# Mutations in a minibinder against an archaeal OB-fold protein

Target, an archaeal nucleic acid binding OB-fold protein (tRNA/helicase-type): MDDQVEEIFRQVSDRISVEEFEARVNEKVSLMGGLCDPLTAAMLVAHELGAGEILTKIKDIRPESGAVTFTGRVVHISEVREFSRSDGSIGRVASLTVGDETGMIKVTLWDDATDLVVSGDIRVDQCLKVRGFPRLGRSGTEISIGRGCSIQEIDSDIKVRVEPLKIAEIRPDMGEISIIARVIDPGKAKEFTRKDGSKGFVRSMLLGDDTGSINITLWNDHALIDASEGDVLEVINCSSRERYGFIELQTSRYTVIRKSSSEIKYSERFTPIADLRVGEICNIAGYLTGIGELREFQRDDGTKGYVTSINVTDETGRVRVSLWGDLYRLLENADLGCRVEIMGGQVKNGWNGELEVSCGWRSRITFAPPG

Starting binder, 75 residues: MKSEEEEEDEEEDRVSEELMEKRMQYFFLLHLFEKQLRKGGSREIIKKYKRKLQKMRREIQELDKELEELERRRR

A model of the two together, with the target as the first chain:
Amino acid sequence: MDDQVEEIFRQVSDRISVEEFEARVNEKVSLMGGLCDPLTAAMLVAHELGAGEILTKIKDIRPESGAVTFTGRVVHISEVREFSRSDGSIGRVASLTVGDETGMIKVTLWDDATDLVVSGDIRVDQCLKVRGFPRLGRSGTEISIGRGCSIQEIDSDIKVRVEPLKIAEIRPDMGEISIIARVIDPGKAKEFTRKDGSKGFVRSMLLGDDTGSINITLWNDHALIDASEGDVLEVINCSSRERYGFIELQTSRYTVIRKSSSEIKYSERFTPIADLRVGEICNIAGYLTGIGELREFQRDDGTKGYVTSINVTDETGRVRVSLWGDLYRLLENADLGCRVEIMGGQVKNGWNGELEVSCGWRSRITFAPPG
Amino acid sequence: MKSEEEEEDEEEDRVSEELMEKRMQYFFLLHLFEKQLRKGGSREIIKKYKRKLQKMRREIQELDKELEELERRRR
Repeated sequence: MDDQVEEIFRQVSDRISVEEFEARVNEKVSLMGGLCDPLTAAMLVAHELGAGEILTKIKDIRPESGAVTFTGRVVHISEVREFSRSDGSIGRVASLTVGDETGMIKVTLWDDATDLVVSGDIRVDQCLKVRGFPRLGRSGTEISIGRGCSIQEIDSDIKVRVEPLKIAEIRPDMGEISIIARVIDPGKAKEFTRKDGSKGFVRSMLLGDDTGSINITLWNDHALIDASEGDVLEVINCSSRERYGFIELQTSRYTVIRKSSSEIKYSERFTPIADLRVGEICNIAGYLTGIGELREFQRDDGTKGYVTSINVTDETGRVRVSLWGDLYRLLENADLGCRVEIMGGQVKNGWNGELEVSCGWRSRITFAPPG
Repeated sequence: MKSEEEEEDEEEDRVSEELMEKRMQYFFLLHLFEKQLRKGGSREIIKKYKRKLQKMRREIQELDKELEELERRRR
């Protein structure tokens, strides 16, 4: 029995033997002649037997497993978005993040179901019973709410348990990331105007824990949070990506950020230059032993870009560090022999096989007098 | 103006909704088709169901490919 078919059987194993289940599946496949594969046949048999009426824990929900029913607490609710269908009609979509003690899952509401969000019938912290169809989405398993699905408020005290990752465990293109980290550099929100004239906000913030540091891009309401250096933040349900050679986190409309009283240690631990490895985000410290020429170039959009290089030397070696964008301005108060500390540099291959560290606006660089 | 990421989200939402609707319709139509087969429905009725199911299966396959392509581009 195929693994996916076996999963479906488990939903009804208290109502039918495995032999009879397989017989019914095989009969449907044969009867319908190629229009119904074994997985679809299994879903039909299970549906006939009442599958999806027994509660499943969020961690056990698998994509393409047929209808599921679960309970959870609403952690986040998105705004309703509109889109155009192929026939020209307007669709609506919204999403919830729903959690239980085992995990979190995105629940997508389509069309009339989005009215539950607009009316306030669904609220953050509300506990729900959901029946829907699991699918594999960009950030993991998701539930779609459509025909044959339901959402009901329940009177339960469902606890949401989120297991945070350490910063060092983050890889590119991960979803459903949760962390607890100290604000190293809070950054500042920048305003932009969208095509429809509405305002948006973006903010880059540097976060750290006892395993490292990482930049996070905060969008819109998240960019406007009141966070200062030293604050500890819990960030729930964000994603990672590689951009301009750096791994960074970003928030979505489903992300929850809140202050935490947890004690998070972050000490500036510097990697010896000799120990740098390609592909890693690094923190290095040493002395400024070379300053290259500032190079100006024009980007595709007509704006000017800048890059310069410096050499940083520690007890173990020397490395070239590229300073992109406006970082060259930091050199105005730096002299050869100054101590330099770099947080959040990207280690990459340079020319002639030597390593290079690339720093962008998300990096933190400080200079201090010798001694 | 809409960012490229926002435009990609909207396209993915459109394809995802259409795919979900077609799969649910296909699942329901398979149920009805099975009932016709078991009660010995007329050949005309069975042929009509087969044609509709075959068309929907192709549409679902095309939508699946489209969604996979959208996901591949964003990697």

The binder had two helices, and helix 1 made most of the contacts along an extended site. At one end, target F83 and W110 lay among the charged R81, R85 and D111. The site ran past target F133, R135 and R138 to a hydrophobic patch around target M32 and L35, bordered by K28 and E48. All structures and binding effects described here were predicted by computation, not measured. The template is the best design at each point, and residues belong to the binder unless marked as the target's.

1. As far as binding the target goes, L30S with L53D and Q54T was predicted to be detrimental. L30 in helix 1 had rested against target M32, L35, C36 and L44. In helix 2, L53 had covered target L35, which Q54 only grazed. The mutant could not be placed reliably. Putting polar groups on a hydrophobic patch was a plausible cause, though no single mutation could be blamed. The starting design remained the template.

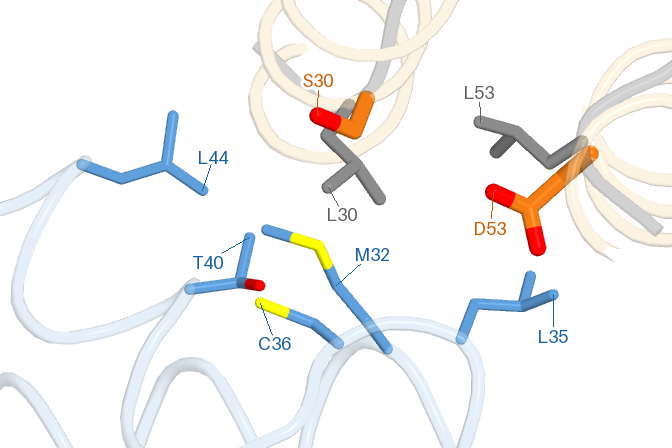
L30S and L53D laid onto the earlier pose near target M32, L35, C36 and L44, with old side chains gray, new ones orange and target residues blue. Here and below, any dashes link polar atoms that lie close in one sampled model; only those that persist from model to model count as bonds in the text.

2. After L67D, the binder was expected to bind much as before. L67 in helix 2 had only brushed target R135, and the aspartate formed no steady contact despite its complementary charge. The mutation was not kept.

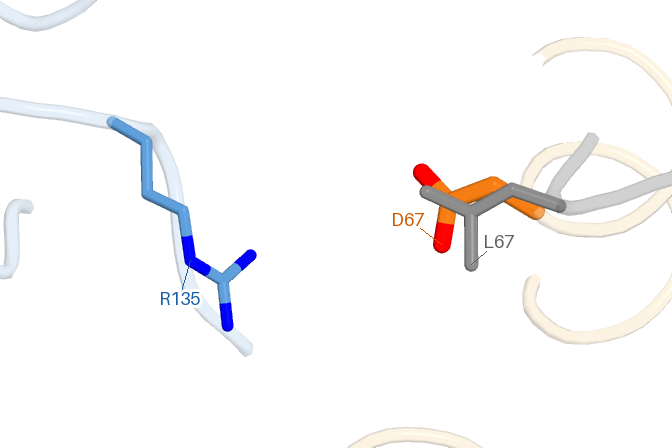
L67D beside target R135.

3. The modeled complex suggested that K50R with E71W tightened binding relative to the template. Both sat in helix 2. R50 leaned on target L35, which the lysine had scarcely reached. E71 had lacked a steady partner, whereas W71 lay against target L136, G137 and R138. Either larger side chain may have helped by burying more surface. This mutant became the template.

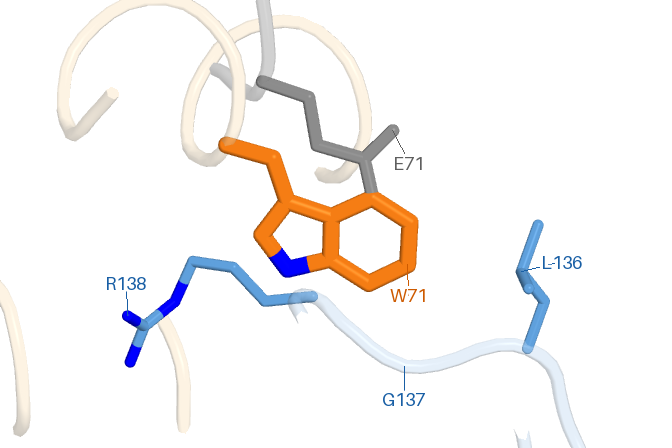
E71W with target L136, G137 and R138.

4. Grafting E4T and Q54P onto the template left its predicted grip about the same. Position 4, early in helix 1, made no lasting contact in either form, and position 54 touched target L35 in both. L30 lost its contact with target L35. Proline usually strains a helix, but no net cost appeared here. Neither mutation was kept.

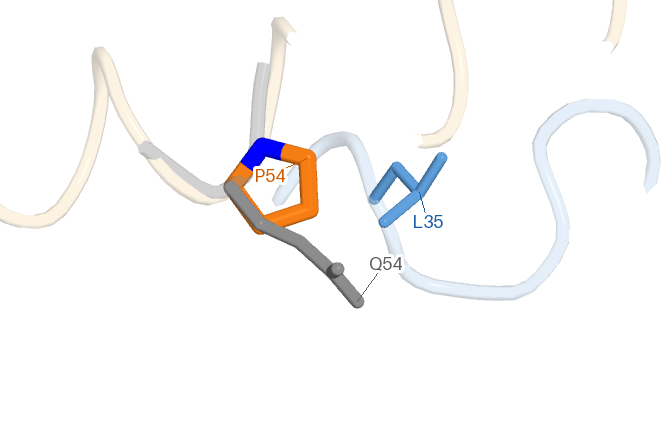
Q54P beside target L35.

5. For predicted binding, the helix 1 mutations D9E, E17Q and H31F were neutral together. E9 retained a salt bridge to target R253, adding another to target R81 and a hydrogen bond to target Y254. E17 had paired with target R85 while sitting near the like charge of target D111, and Q17 hydrogen-bonded to both. Position 31 had no steady contact either way. The new bonds brought no clear gain, and the template stood.

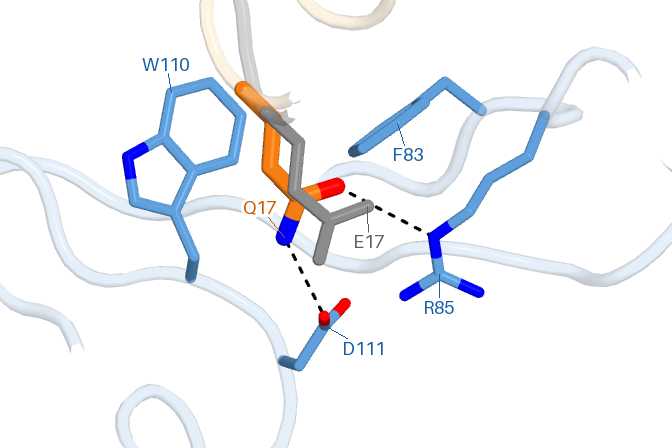
E17Q among target F83, R85, W110 and D111.

6. With D13F and R23K in helix 1, the binder was expected to bind more loosely. D13 had formed a salt bridge with target R81, and R23 another with target E64. The mutant had no dependable pose, so the loss of either pairing was only a possible explanation. The template was retained.

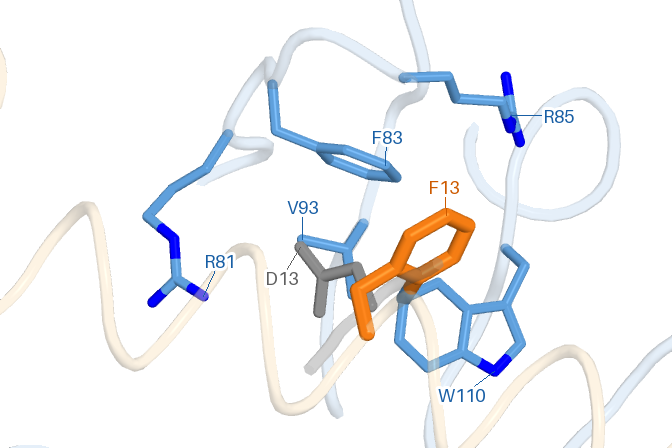
D13F with target R81, F83, V93 and W110.

7. Modeling indicated that R23K, M24E and E34N together tightened binding. R23 had paired with target E64 but lain near the positive target R135, whereas K23 hydrogen-bonded to the backbone of target P63 and P134. E24 kept the methionine's contacts with target F133 and R147 and added a bond to the latter's backbone. N34 traded a salt bridge to target K28 for hydrogen bonds to both target K28 and E48. Relief of like-charge repulsion at positions 23 and 34 may have contributed, even as F27 lost contact with target M43, L44 and H47. All three mutations were carried forward.

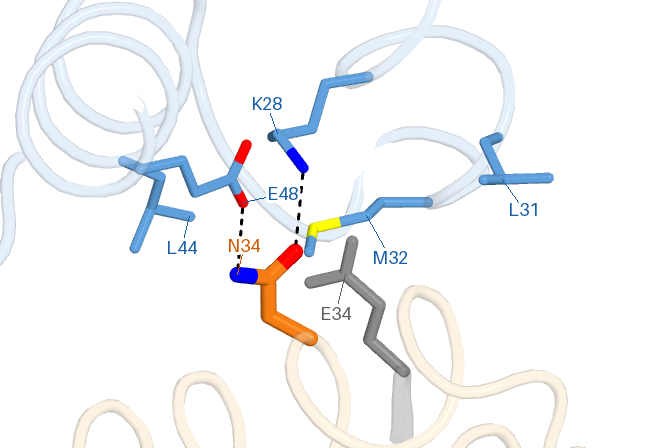
E34N with target K28, M32 and E48.

8. Adding L19D to the template greatly loosened its predicted grip. L19 in helix 1 had lain against target R135, and the mutant could not be positioned with confidence. Although aspartate can pair with arginine, this spot apparently needed nonpolar packing along the arginine side chain. Aspartate may also have weakened the helix. L19 stayed.

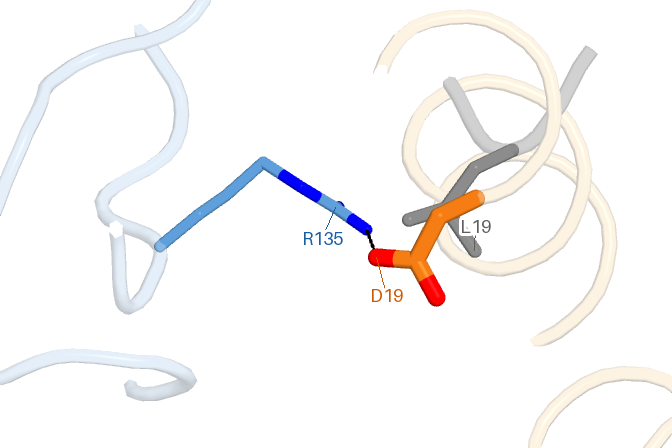
L19D beside target R135.

9. In terms of computed binding, E10D was neutral. Both acids at this helix 1 position touched target F83 and hydrogen-bonded to the backbone of target S84, so the shorter one seemed to do the same job. The template was unchanged.

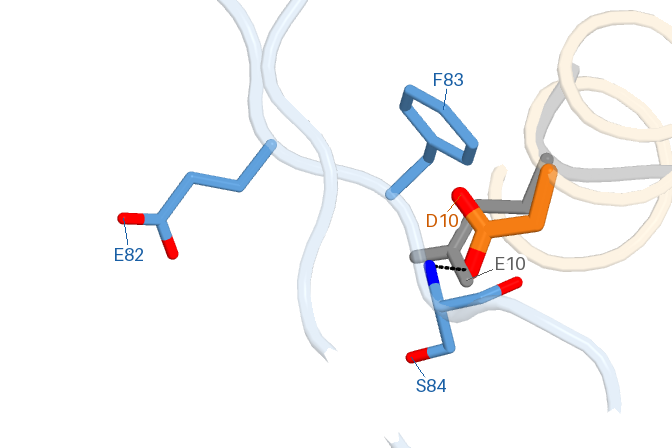
E10D with target E82, F83 and S84.

10. After E10D, E17Q, R57K and D64Q, the binder was predicted to bind more tightly. D10 preserved the glutamate's contacts, and Q17 again replaced mixed attraction and repulsion with hydrogen bonds to target R85 and D111. In helix 2, K57 held the backbone of target G34 as the arginine had, but no longer touched target L35. Q64 bonded to the backbone of target L136, where D64 had lacked a steady partner. E10D and E17Q had appeared in neutral mutants, which hinted at the helix 2 mutations or a combined effect without isolating either. All four entered the template.

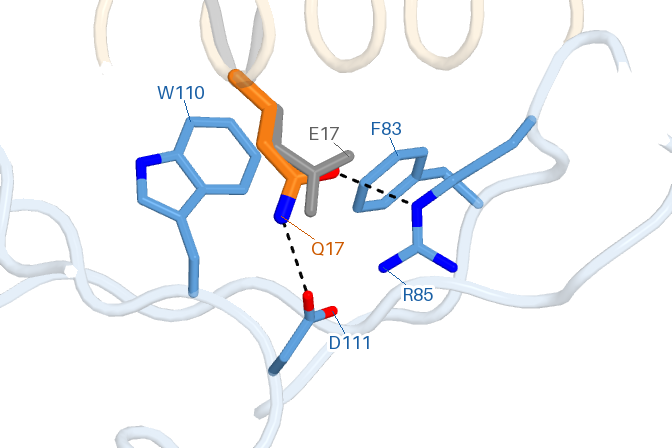
E17Q with target F83, R85, W110 and D111.

11. The modeled complex suggested that D13F alone loosened binding sharply. The phenylalanine contacted target F83, R85, W110 and D111, but the aspartate's salt bridge to target R81 was gone. So were the hydrogen bonds from K2 and D10 to target S84. Aromatic packing apparently could not substitute for a small, charged side chain here, and D13 was retained.

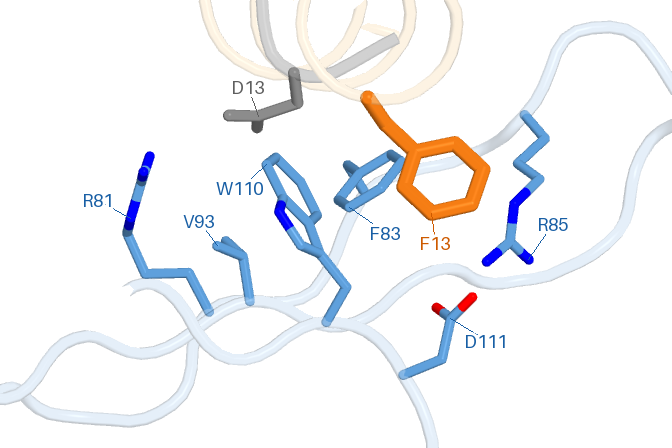
D13F among target R81, F83, R85, W110 and D111.

12. Placing Q54E on the template left its computed grip essentially unchanged. Q54 had rested on target L35, and the glutamate only skimmed it. Together with the earlier proline, this suggested that position 54 contributed little. The mutation was not kept.

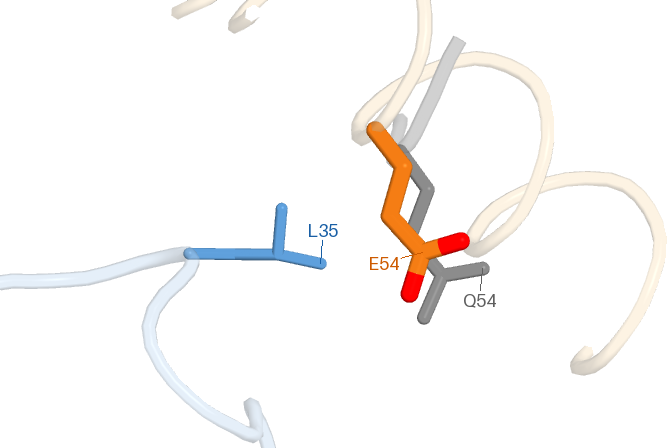
Q54E beside target L35.

13. As far as predicted binding went, S16D with E24L and L67F was neutral. D16 stayed against target W110 and gained a salt bridge to target R135, which F67 also touched more fully than the leucine had. L24 kept contact with target F133 and R147 but lost the backbone hydrogen bond. Gains and losses may have cancelled, and none of these mutations was carried forward.

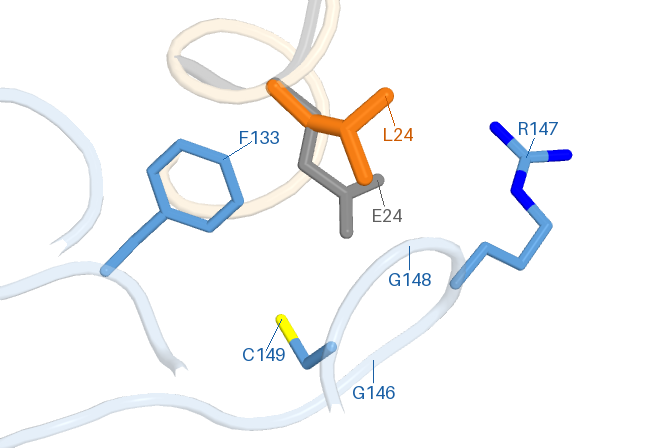
E24L with target F133, G146, R147 and G148.

14. After M20G, the binder was expected to bind more tightly. M20 in helix 1 had pressed against target W110, S144 and G146, whereas glycine hardly reached target S144. E24 also stopped packing against target R147. These lost contacts did not explain the gain, although the methionine may have crowded the interface. The mutant became the template.

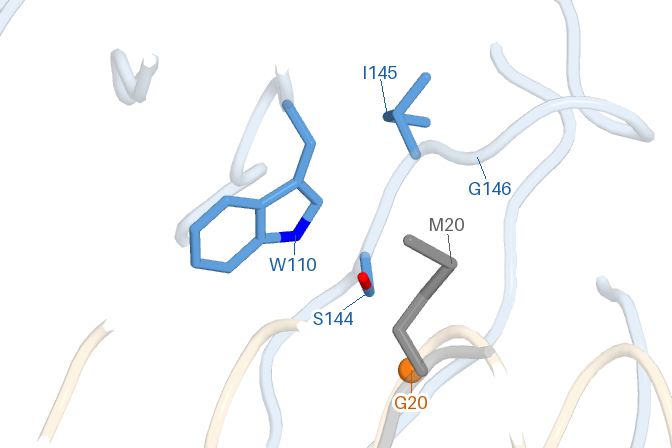
M20G with target W110, S144 and G146.

15. In the model, R14A with F27Y and H31F loosened binding. A14 still touched target F83 and R85 but lost the arginine's packing and backbone hydrogen bond at target S84. Y27 kept the contacts with target S65, G66 and F133, adding target T40 and a bond to the backbone of target E64. F31 met target H47, where H31 had only grazed target L44. Losing R14 may have outweighed these additions, but the mutations were not separated. The template stood.

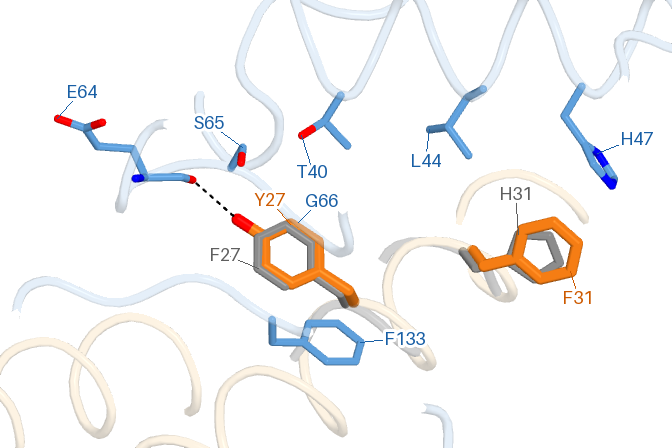
F27Y and H31F with target T40, H47, E64, S65 and F133.

16. Grafting D13F and F33Y onto the template greatly weakened its predicted grip. Y33 in helix 1 lay on target M32 and L35 as F33 had. F13 touched target F83 and W110 but again gave up the salt bridge to target R81. E12 also lost its pairing with target R138, and R14 its bond to target S84. D13F was the likelier cause, given its effect alone in mutant 11. Neither mutation was kept.

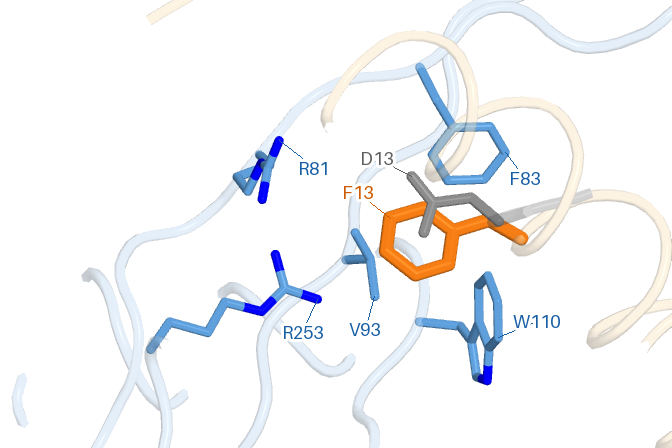
D13F with target R81, F83, V93 and W110.

The best design was mutant 14, predicted to bind far better than the start. It carried E10D, E17Q, M20G, R23K, M24E, E34N, K50R, R57K, D64Q and E71W.

Final binder: MKSEEEEEDDEEDRVSQELGEKKEQYFFLLHLFNKQLRKGGSREIIKKYRRKLQKMKREIQELQKELEELWRRRR

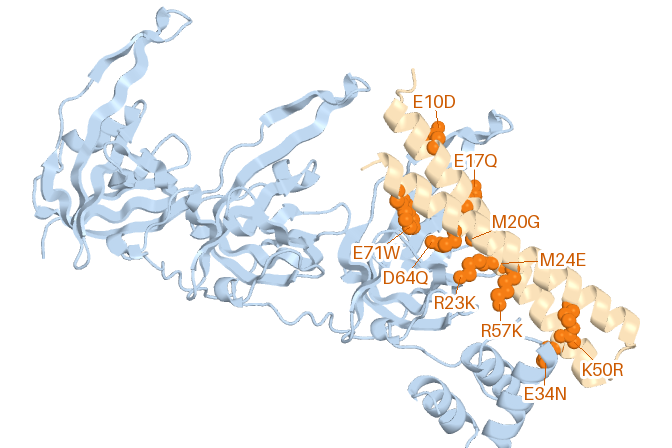
The whole final complex, with the target pale blue, the binder pale orange and the side chains that differ from the start as orange spheres.

At the charged end of the site, the predictions favored aspartate at position 13 to pair with target R81, and leucine at 19 to lie along target R135. Glycine was preferred to methionine at 20, and arginine at 14 probably helped hold target S84. At the other end, they favored keeping nonpolar side chains, such as L30 and L53, over target M32 and L35.

Other preferences rested on mutations made in groups. These included neutral amides at 17 and 34, where the target presented opposite charges side by side, and hydrogen bonds to the target backbone from K23, E24, R50, K57 and Q64. They also included tryptophan at 71 against target G137 and R138.

The predictions argued against phenylalanine at 13, aspartate at 19 and polar replacements for the leucines on the hydrophobic patch. Positions 54 and 67 appeared tolerant, and extra contacts or salt bridges did not by themselves ensure tighter predicted binding.